Q: The target is a type II toxin-antitoxin system RelE/ParE family toxin from Pseudomonadota: MKNFKFINKQSHKEFKTLPETIRIRFANDLNAICQNKAPFSKFKHLKESVGIGAIELIENGRPAFRTIYVAKFQNTVFILHSFTKTTNGVDKKAMAIAKKRYKLISLV

The starting antibody Fv, numbered sequentially along each chain, is: VH: QVQLQHSGGGLEQPGGSLRISCAASGFTSNSYAMSWVRQAPGKGLQWVSTINGLFGETHYADSVRGRFTVSRDTSKNMVYLQMNSLRVEDTALYYCVKFQKQDSFWGQGTLVTVSS VL: DIQMTQSPATLSVSPGETVTLSCRASQSVEDNLAWYRHKAGQAPMILVSGADDRASGAPARFSGSGYGTEFTLTITSLQSEDFAVYYCLQFSDMRFTFGQGTKVEVK

Backbone model:
């Protein structure tokens, strides 16, 4: 069973700011991932935009929501970035944030 | 218990080369970012270089890029800094550092002196 | 490269005073900032990380604040061991940039 961490305080605040129903759904996904099970929500690999093992959990809707995590290292699920999706294409700002935070794993 | 033990300092001439070493114990250094930080006489702390075994990356301060190489020997849990084309301004006490978000572990430092 | 600028360069104060040290980054480092106290002949001691998280083992009189580019360290009721040099350190980009330091000295 893996440990669970937010990479920093800002990633924690972002997650807590998600609407309650979305937060509960993503929390259930993350709990499954800590048990080495697949998430319930749709997901997307972010190897090129963020890094190896980075995955985006997807909650579509109006508005749509995302949470980016990595479970590949240190027997830990790291939550990198949670955000509201406001565009249909790649959110370059969100990917840049997650990519910088991904590297912080080596400090935890 | 984390411990960082230095070796390899000394006196060199400008243009010379020197390798300094850091022996890590109490953890596996290749799973973490390991850094070199130096302090010149009468100056503040200056980051020099980092080797990140977790992501296979090295990083260098602009003042040493192209001259210094950070490396490791995982079988000996050692971190190295190869310093080439030494300059007088490289004279400093060099620390091996394990940076963590909530803590940092520093070796005792090794003195490198560059003078004619 | 990210530059870290500390102010003031030197602060002359008496024991028991409350002081505030400042650190400015040339671009956002989010909350990826730590404060260190460095006494001559000793290893630097981490006081605060994540901008406002007091480090394990750091005295309660130390507190940090800030986000992005502007950060402060507050020391309430200065003790004799607090007369030292203080550094901020940003680690947002794995390049671990220190400020130039603030020397806190006895008046």
């Amino acid at each position: 069973m893996k440990n669970f961490k937010f990479i920093n305080k800002q990633s924690h605040k972002e997650f807590k700011t998600l609407p309650e129903t979305i937060r509960i759904r993503f929390a259930n996904d993350l709990n499954a991932i800590c048990q080495n099970k697949a998430p319930f929500s749709k997901f997307k690999h972010l190897k090129e935009s963020v890094g190896i093992g980075a995955i985006e959990l997807i909650e579509n809707g109006r508005p749509a929501f995302r949470t980016i995590y990595v479970a590949k290292f240190q027997n830990t699920v790291f939550i990198l970035h949670s955000f509201t999706k406001t565009t249909n294409g790649v959110d370059k700002k969100a990917m840049a944030i997650a990519k910088k935070r991904y590297k912080l794993i080596s400090l935890v | 218990q984390v411990q960082l033990q230095h070796s390899g300092g000394g006196l060199e001439q400008p243009g010379g080369s020197l390798r300094i070493s850091c022996a890590a114990s109490g953890f596996t250094s290749n799973s973490y970012a390991m850094s070199w930080v130096r302090q010149a006489p009468g100056k503040g702390l200056q980051w020099v270089s980092t080797i990140n075994g977790l992501f296979g990356e090295t990083h260098y301060a602009d003042s040493v890029r192209g001259r210094f190489t950070v490396s490791r020997d995982t079988s000996k849990n050692m971190v190295y800094l190869q310093m080439n084309s030494l300059r007088v301004e490289d004279t400093a006490l060099y620390y091996c550092v394990k940076f963590q978000k909530q803590d940092s572990f520093w070796g005792q430092g090794t003195l490198v002196t560059v003078s004619s | 490269d990210i530059q870290m600028t500390q102010s003031p360069a030197t602060l002359s104060v008496s024991p028991g005073e409350t002081v505030t040290l400042s650190c400015r980054a040339s671009q956002s480092v989010e909350d990826n900032l730590a404060w260190y106290r460095h006494k001559a002949g000793q290893a630097p001691m981490i006081l605060v990380s994540g901008a406002d998280d007091r480090a394990s083992g750091a005295p309660a009189r130390f507190s940090g604040s800030g986000y992005g580019t502007e950060f402060t360290l507050t020391i309430t009721s200065l003790q004799s061991e607090d007369f030292a040099v203080y550094y901020c350190l940003q680690f947002s980009d794995m390049r671990f940039t220190f400020g130039q330091g603030t020397k806190v000295e006895v008046k």

A: All structures and outcomes here are computed predictions, not measurements.

Q: The first trial is VL Asp31Ser. The aspartate packs against target Asn8 and hydrogen-bonds to it and to the backbone of Lys9 and Gln10. Does the edit damage binding?

A: It does; predicted binding suffers, and no reliable pose emerges. Serine probably cannot reproduce the carboxylate's hydrogen-bond network.

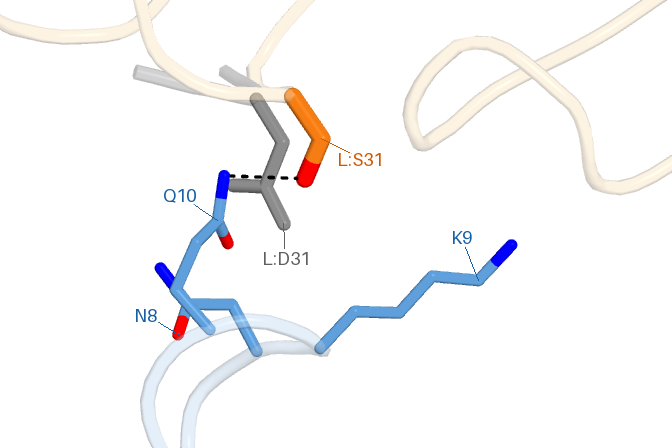
VL Asp31Ser beside target Asn8, Lys9 and Gln10, with the old side chain gray, the new one orange and the target's residues blue. Only one of the repeated predictions is pictured each time, with dashes for its possible hydrogen bonds; the discussion ignores those that don't recur across predictions.

Q: VH Phe99 only grazes target Leu107. What does Phe99Ile do to binding?

A: It weakens predicted binding, leaving the pose uncertain. So faint a contact doesn't explain the loss.

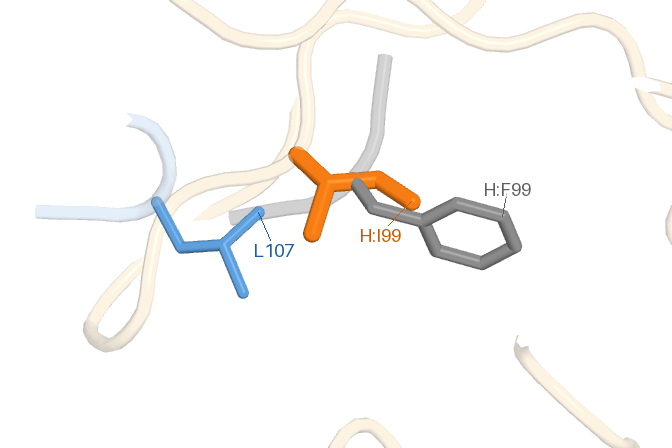
VH Phe99Ile near target Leu107.

Q: VH Glu57 packs against and salt-bridges target Lys103, VL Glu30 salt-bridges target Arg101, and VL Ser92 brushes target Lys100. Could VH Glu57Tyr with VL Glu30Asp/Ser92Val give a tighter hold?

A: No, the modelled hold is far looser, without a dependable pose. Removing one acid and shortening another may disrupt both salt bridges, though no edit can be singled out.

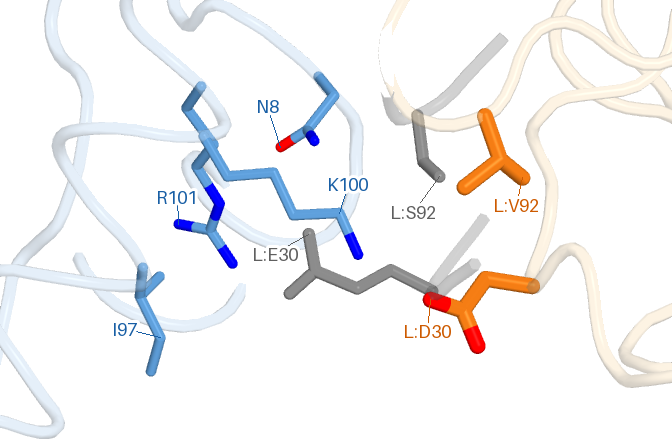
VL Glu30Asp/Ser92Val with target Asn8, Ile97, Lys100 and Arg101.

Q: VH Leu54 rests against target Phe73, Ile105 and Ser106. Following VH Leu54His/Phe99Trp with VL Glu30Pro, which also replaces the residues facing target Leu107 and Arg101, how does the binder compare with the baseline?

A: It is predicted to bind far worse and has no trustworthy pose. A polar ring on a greasy patch, added bulk and a lost charge could each contribute.

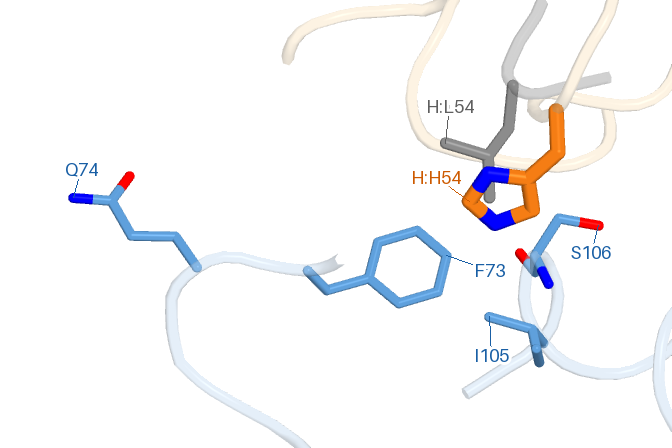
VH Leu54His with target Phe73, Gln74, Ile105 and Ser106.

Q: VH Lys101 hydrogen-bonds to target Ile7's backbone and meets Leu107 through packing and a backbone-to-backbone bond. VL Asn32 skims target Asn8 and Leu104, while VL Met94 packs against target Lys103 and Leu107. What would you expect from VH Lys101Leu with VL Asn32Phe/Met94Leu?

A: Expect stronger binding; this becomes the baseline. VH Leu101 keeps the backbone-to-backbone bond and packs against target Leu107 and Val108. VL Phe32 covers target Asn8 and Leu104, and VL Leu94 meets target Leu104 and Leu107. Together they plausibly bury the hydrophobic C-terminal stretch better, although packing is lost between VH Phe55 and target Lys103, and between VL Asp53 and target Lys9.

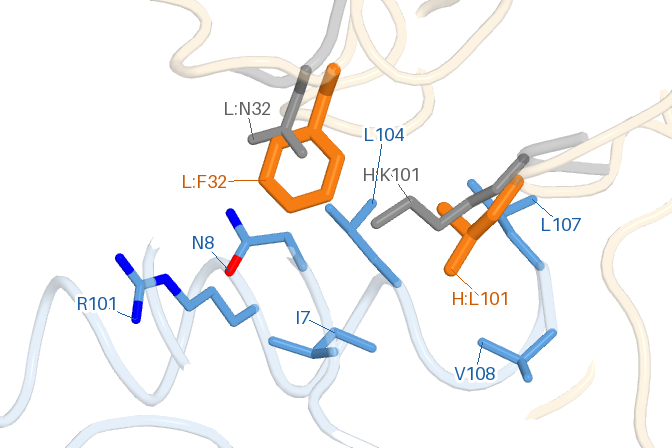
VH Lys101Leu and VL Asn32Phe with target Ile7, Asn8, Arg101, Leu104, Leu107 and Val108.

Q: VH Ser31 lightly touches target Gln74 and Ser106, VH Phe99 grazes target Leu107, and VL Asp31 bonds to target Asn8 and the Lys9 backbone. Does VH Ser31Thr/Phe99Ile with VL Asp31Gln harm binding?

A: It does; predicted binding drops sharply, with no credible pose. Given the earlier serine result, losing the aspartate is a reasonable suspect, but it isn't isolated here.

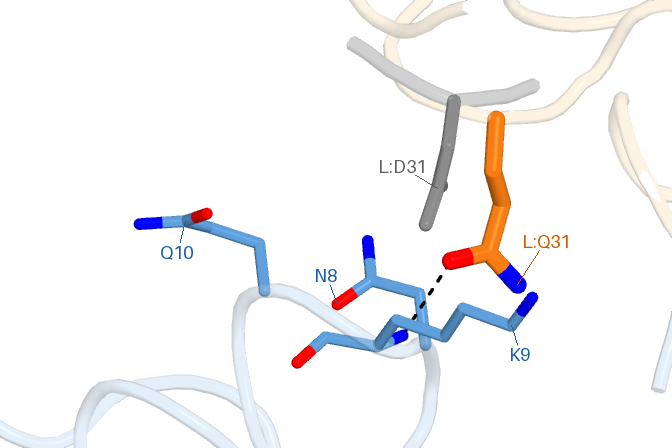
VL Asp31Gln with target Asn8, Lys9 and Gln10.

Q: VH Asn52 hydrogen-bonds to target Ser106, and VL Phe91 and Leu94 flank target Leu107, with VL Leu94 also reaching target Leu104. What does VH Asn52Arg with VL Phe91Thr/Leu94Pro do?

A: It weakens predicted binding, and the pose is unresolved. Arginine may be too long for its site, while the VL edits probably strip away hydrophobic cover.

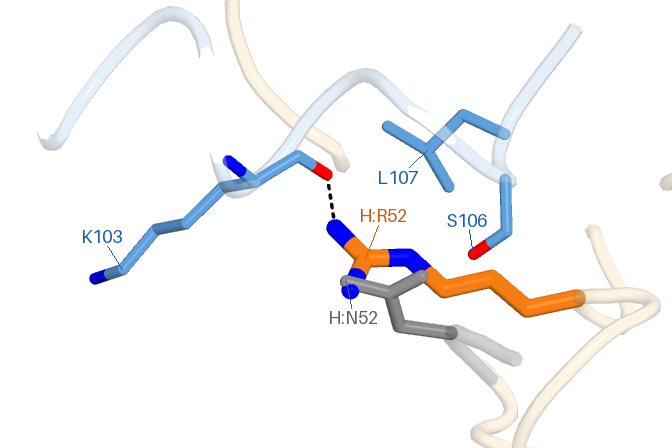
VH Asn52Arg with target Lys103, Ser106 and Leu107.

Q: VH Phe99 still just brushes target Leu107. Could Phe99Ile alone tighten the current baseline's hold?

A: Yes, the computed hold is tighter, and the edit is kept. Isoleucine also scarcely touches target Leu107, while VH Leu101 shifts its packing from that residue to target Asn8. The same edit hurt the starting design, so its effect seems indirect and dependent on its neighbours.

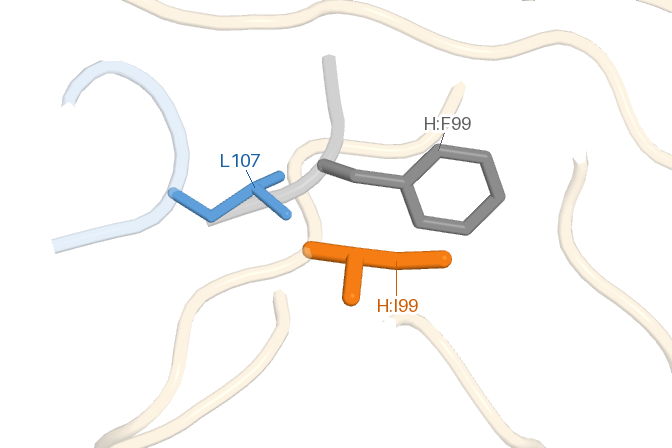
VH Phe99Ile beside target Leu107.

Q: VL Phe96 packs against target Leu107. Following Phe96Trp, how does the binder compare?

A: It binds worse than the baseline in the prediction. Tryptophan makes no lasting target contact, VL Leu94 loses target Leu107, and VH Phe55 loses target Tyr102. The larger ring probably fits poorly here.

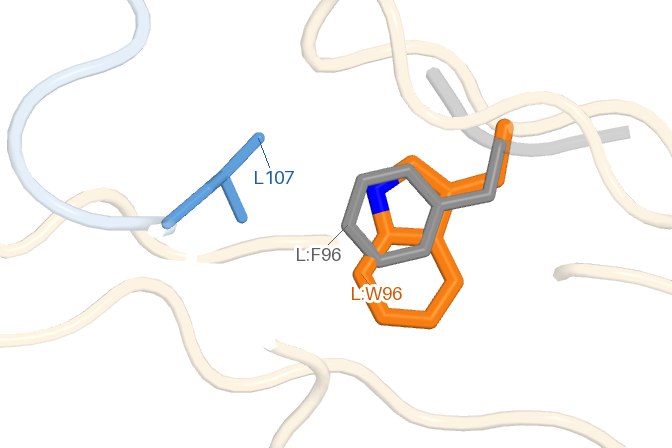
VL Phe96Trp near target Leu107.

Q: VH Ile99 and VL Phe96 border target Leu107, and VL Ser28's backbone hydrogen-bonds to target Lys100. What would you expect from VH Ile99Glu with VL Ser28Gly/Phe96Tyr?

A: Expect much weaker binding, with no convincing pose. A charge and a hydroxyl beside a leucine could be costly, and glycine may loosen its loop.

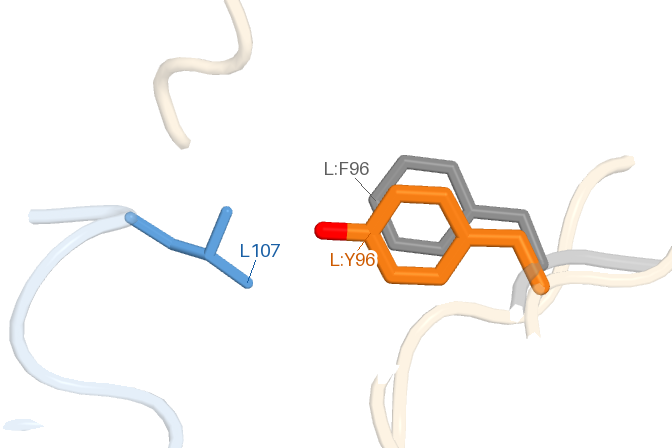
VL Phe96Tyr near target Leu107.

Q: VL Ser92 makes glancing contact with target Lys100 and Leu104. Does Ser92Tyr damage binding?

A: It does; modelled binding suffers. Tyrosine merely skims target Lys100. Packing reshuffles, with VL Phe91 gaining target Leu104 and VH Phe55 trading target Phe73 for Ile52, and VL Ser28 loses its backbone bond. The ring may displace neighbours while adding little itself.

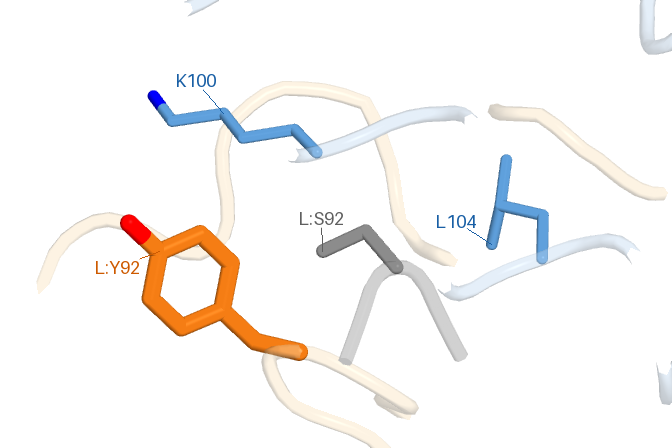
VL Ser92Tyr with target Lys100 and Leu104.

Q: VH Gly53 has no steady contact with the target. What does Gly53Glu do?

A: It greatly strengthens predicted binding and joins the baseline, though the glutamate makes no steady contact either. VH Phe55 moves from target Phe73 to Lys103, which VH Glu57 salt-bridges again. VH Leu101 returns from target Asn8 to Leu107, and VH Ser31 loses a backbone bond to target Gln74. Replacing glycine may steady the loop, and negative charge may suit this basic target.

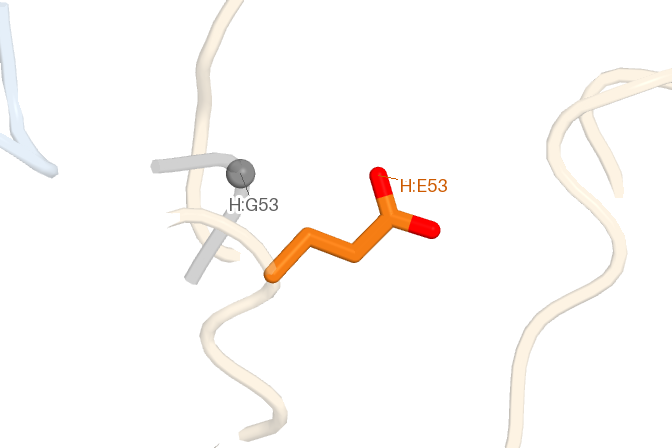
VH Gly53Glu, with no target residue close enough to be drawn.

Q: VH Leu54 sits on target Phe73, Ile105 and Ser106. VL Asp31 bonds to target Asn8 through Gln10, and VL Leu94 contacts target Leu104 and Leu107. Could VH Leu54Phe with VL Asp31Asn/Leu94Phe tighten the hold?

A: No, the predicted hold is much looser and the pose unreliable. The rings may crowd sites that suit leucine, and asparagine keeps aspartate's shape but loses its charge.

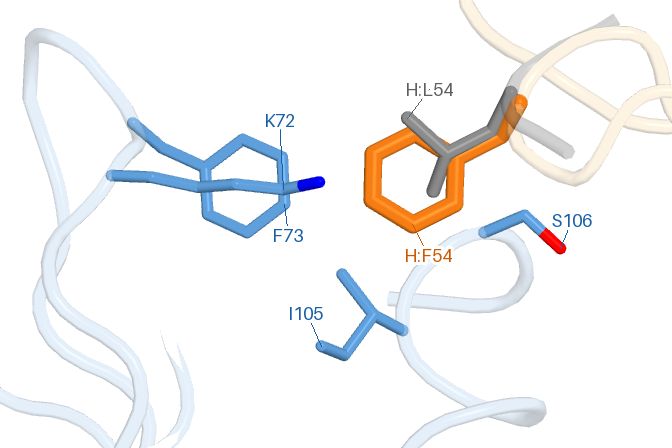
VH Leu54Phe with target Lys72, Phe73, Ile105 and Ser106.

Q: VH Asn52 hydrogen-bonds to target Ser106, and VH Gln100 brushes target Leu107 and Val108. Following VH Asn52Asp/Gln100Thr, how does the binder compare?

A: It is predicted to bind better, so both edits carry forward. Aspartate retains the bond to target Ser106, and threonine only grazes target Leu107. A charged acceptor near target Lys103 might help, but the contacts don't reveal which edit matters.

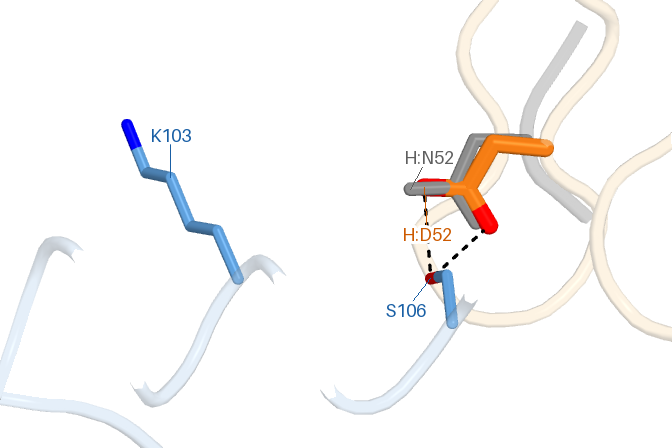
VH Asn52Asp with target Lys103 and Ser106.

Q: Beside VH Thr100, which skims target Leu107, VH Leu101 packs against target Ile7 and Leu107 and bonds to the latter's backbone. What would you expect from VH Thr100Asp/Leu101Lys?

A: Expect far weaker binding. Aspartate presses against target Leu107. Lysine keeps the backbone bond, hydrogen-bonds to target Ile7's backbone and packs against Val108. VL Asp31 loses its hydrogen bonds to target Asn8 and Gln10 while gaining one to Lys9. Burying charges against hydrophobic residues probably outweighs the new contacts.

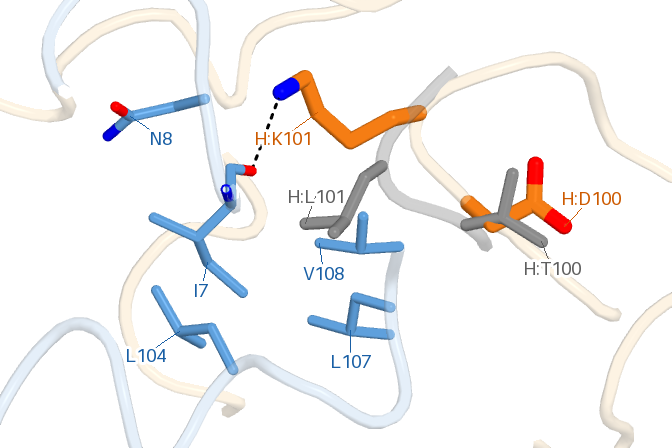
VH Thr100Asp/Leu101Lys with target Ile7, Asn8, Leu104, Leu107 and Val108.

Q: Which design is best overall?

A: The one carrying VH Asn52Asp/Gly53Glu/Phe99Ile/Gln100Thr/Lys101Leu and VL Asn32Phe/Met94Leu, predicted to bind far better than the start, with a confident interface: VH: QVQLQHSGGGLEQPGGSLRISCAASGFTSNSYAMSWVRQAPGKGLQWVSTIDELFGETHYADSVRGRFTVSRDTSKNMVYLQMNSLRVEDTALYYCVKITLQDSFWGQGTLVTVSS VL: DIQMTQSPATLSVSPGETVTLSCRASQSVEDFLAWYRHKAGQAPMILVSGADDRASGAPARFSGSGYGTEFTLTITSLQSEDFAVYYCLQFSDLRFTFGQGTKVEVK

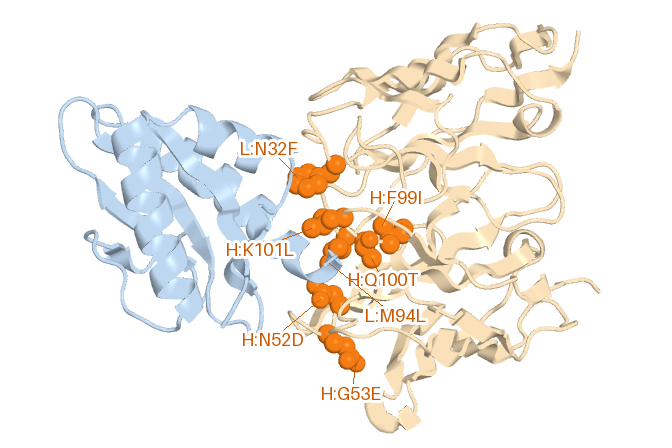
The whole final complex, with the target pale blue, the binder pale orange and side chains that differ from the start as orange spheres.

Q: What does this target want from a binder?

A: The predictions favor a close hydrophobic fit around its C-terminal helix. VH Leu101 and VL Phe91, Leu94 and Phe96 surround target Leu107, and VL Phe32 covers target Leu104. VH Leu54 meets target Phe73 and Ile105, while VH Phe55 meets target Tyr102 and Lys103.

Around that core they favor acids: VL Asp31 for target Asn8 and the adjoining backbone, VL Glu30 for target Arg101, VL Asp52 and Asp53 for target Lys9, and VH Asp52 for target Ser106. VH Glu53 and, depending on context, VH Ile99 appear to help indirectly.

They argue against replacing VL Asp31, putting bulkier rings at VL 92 or 96, and crowding target Leu107 with charges, though that last caution rests on combined edits.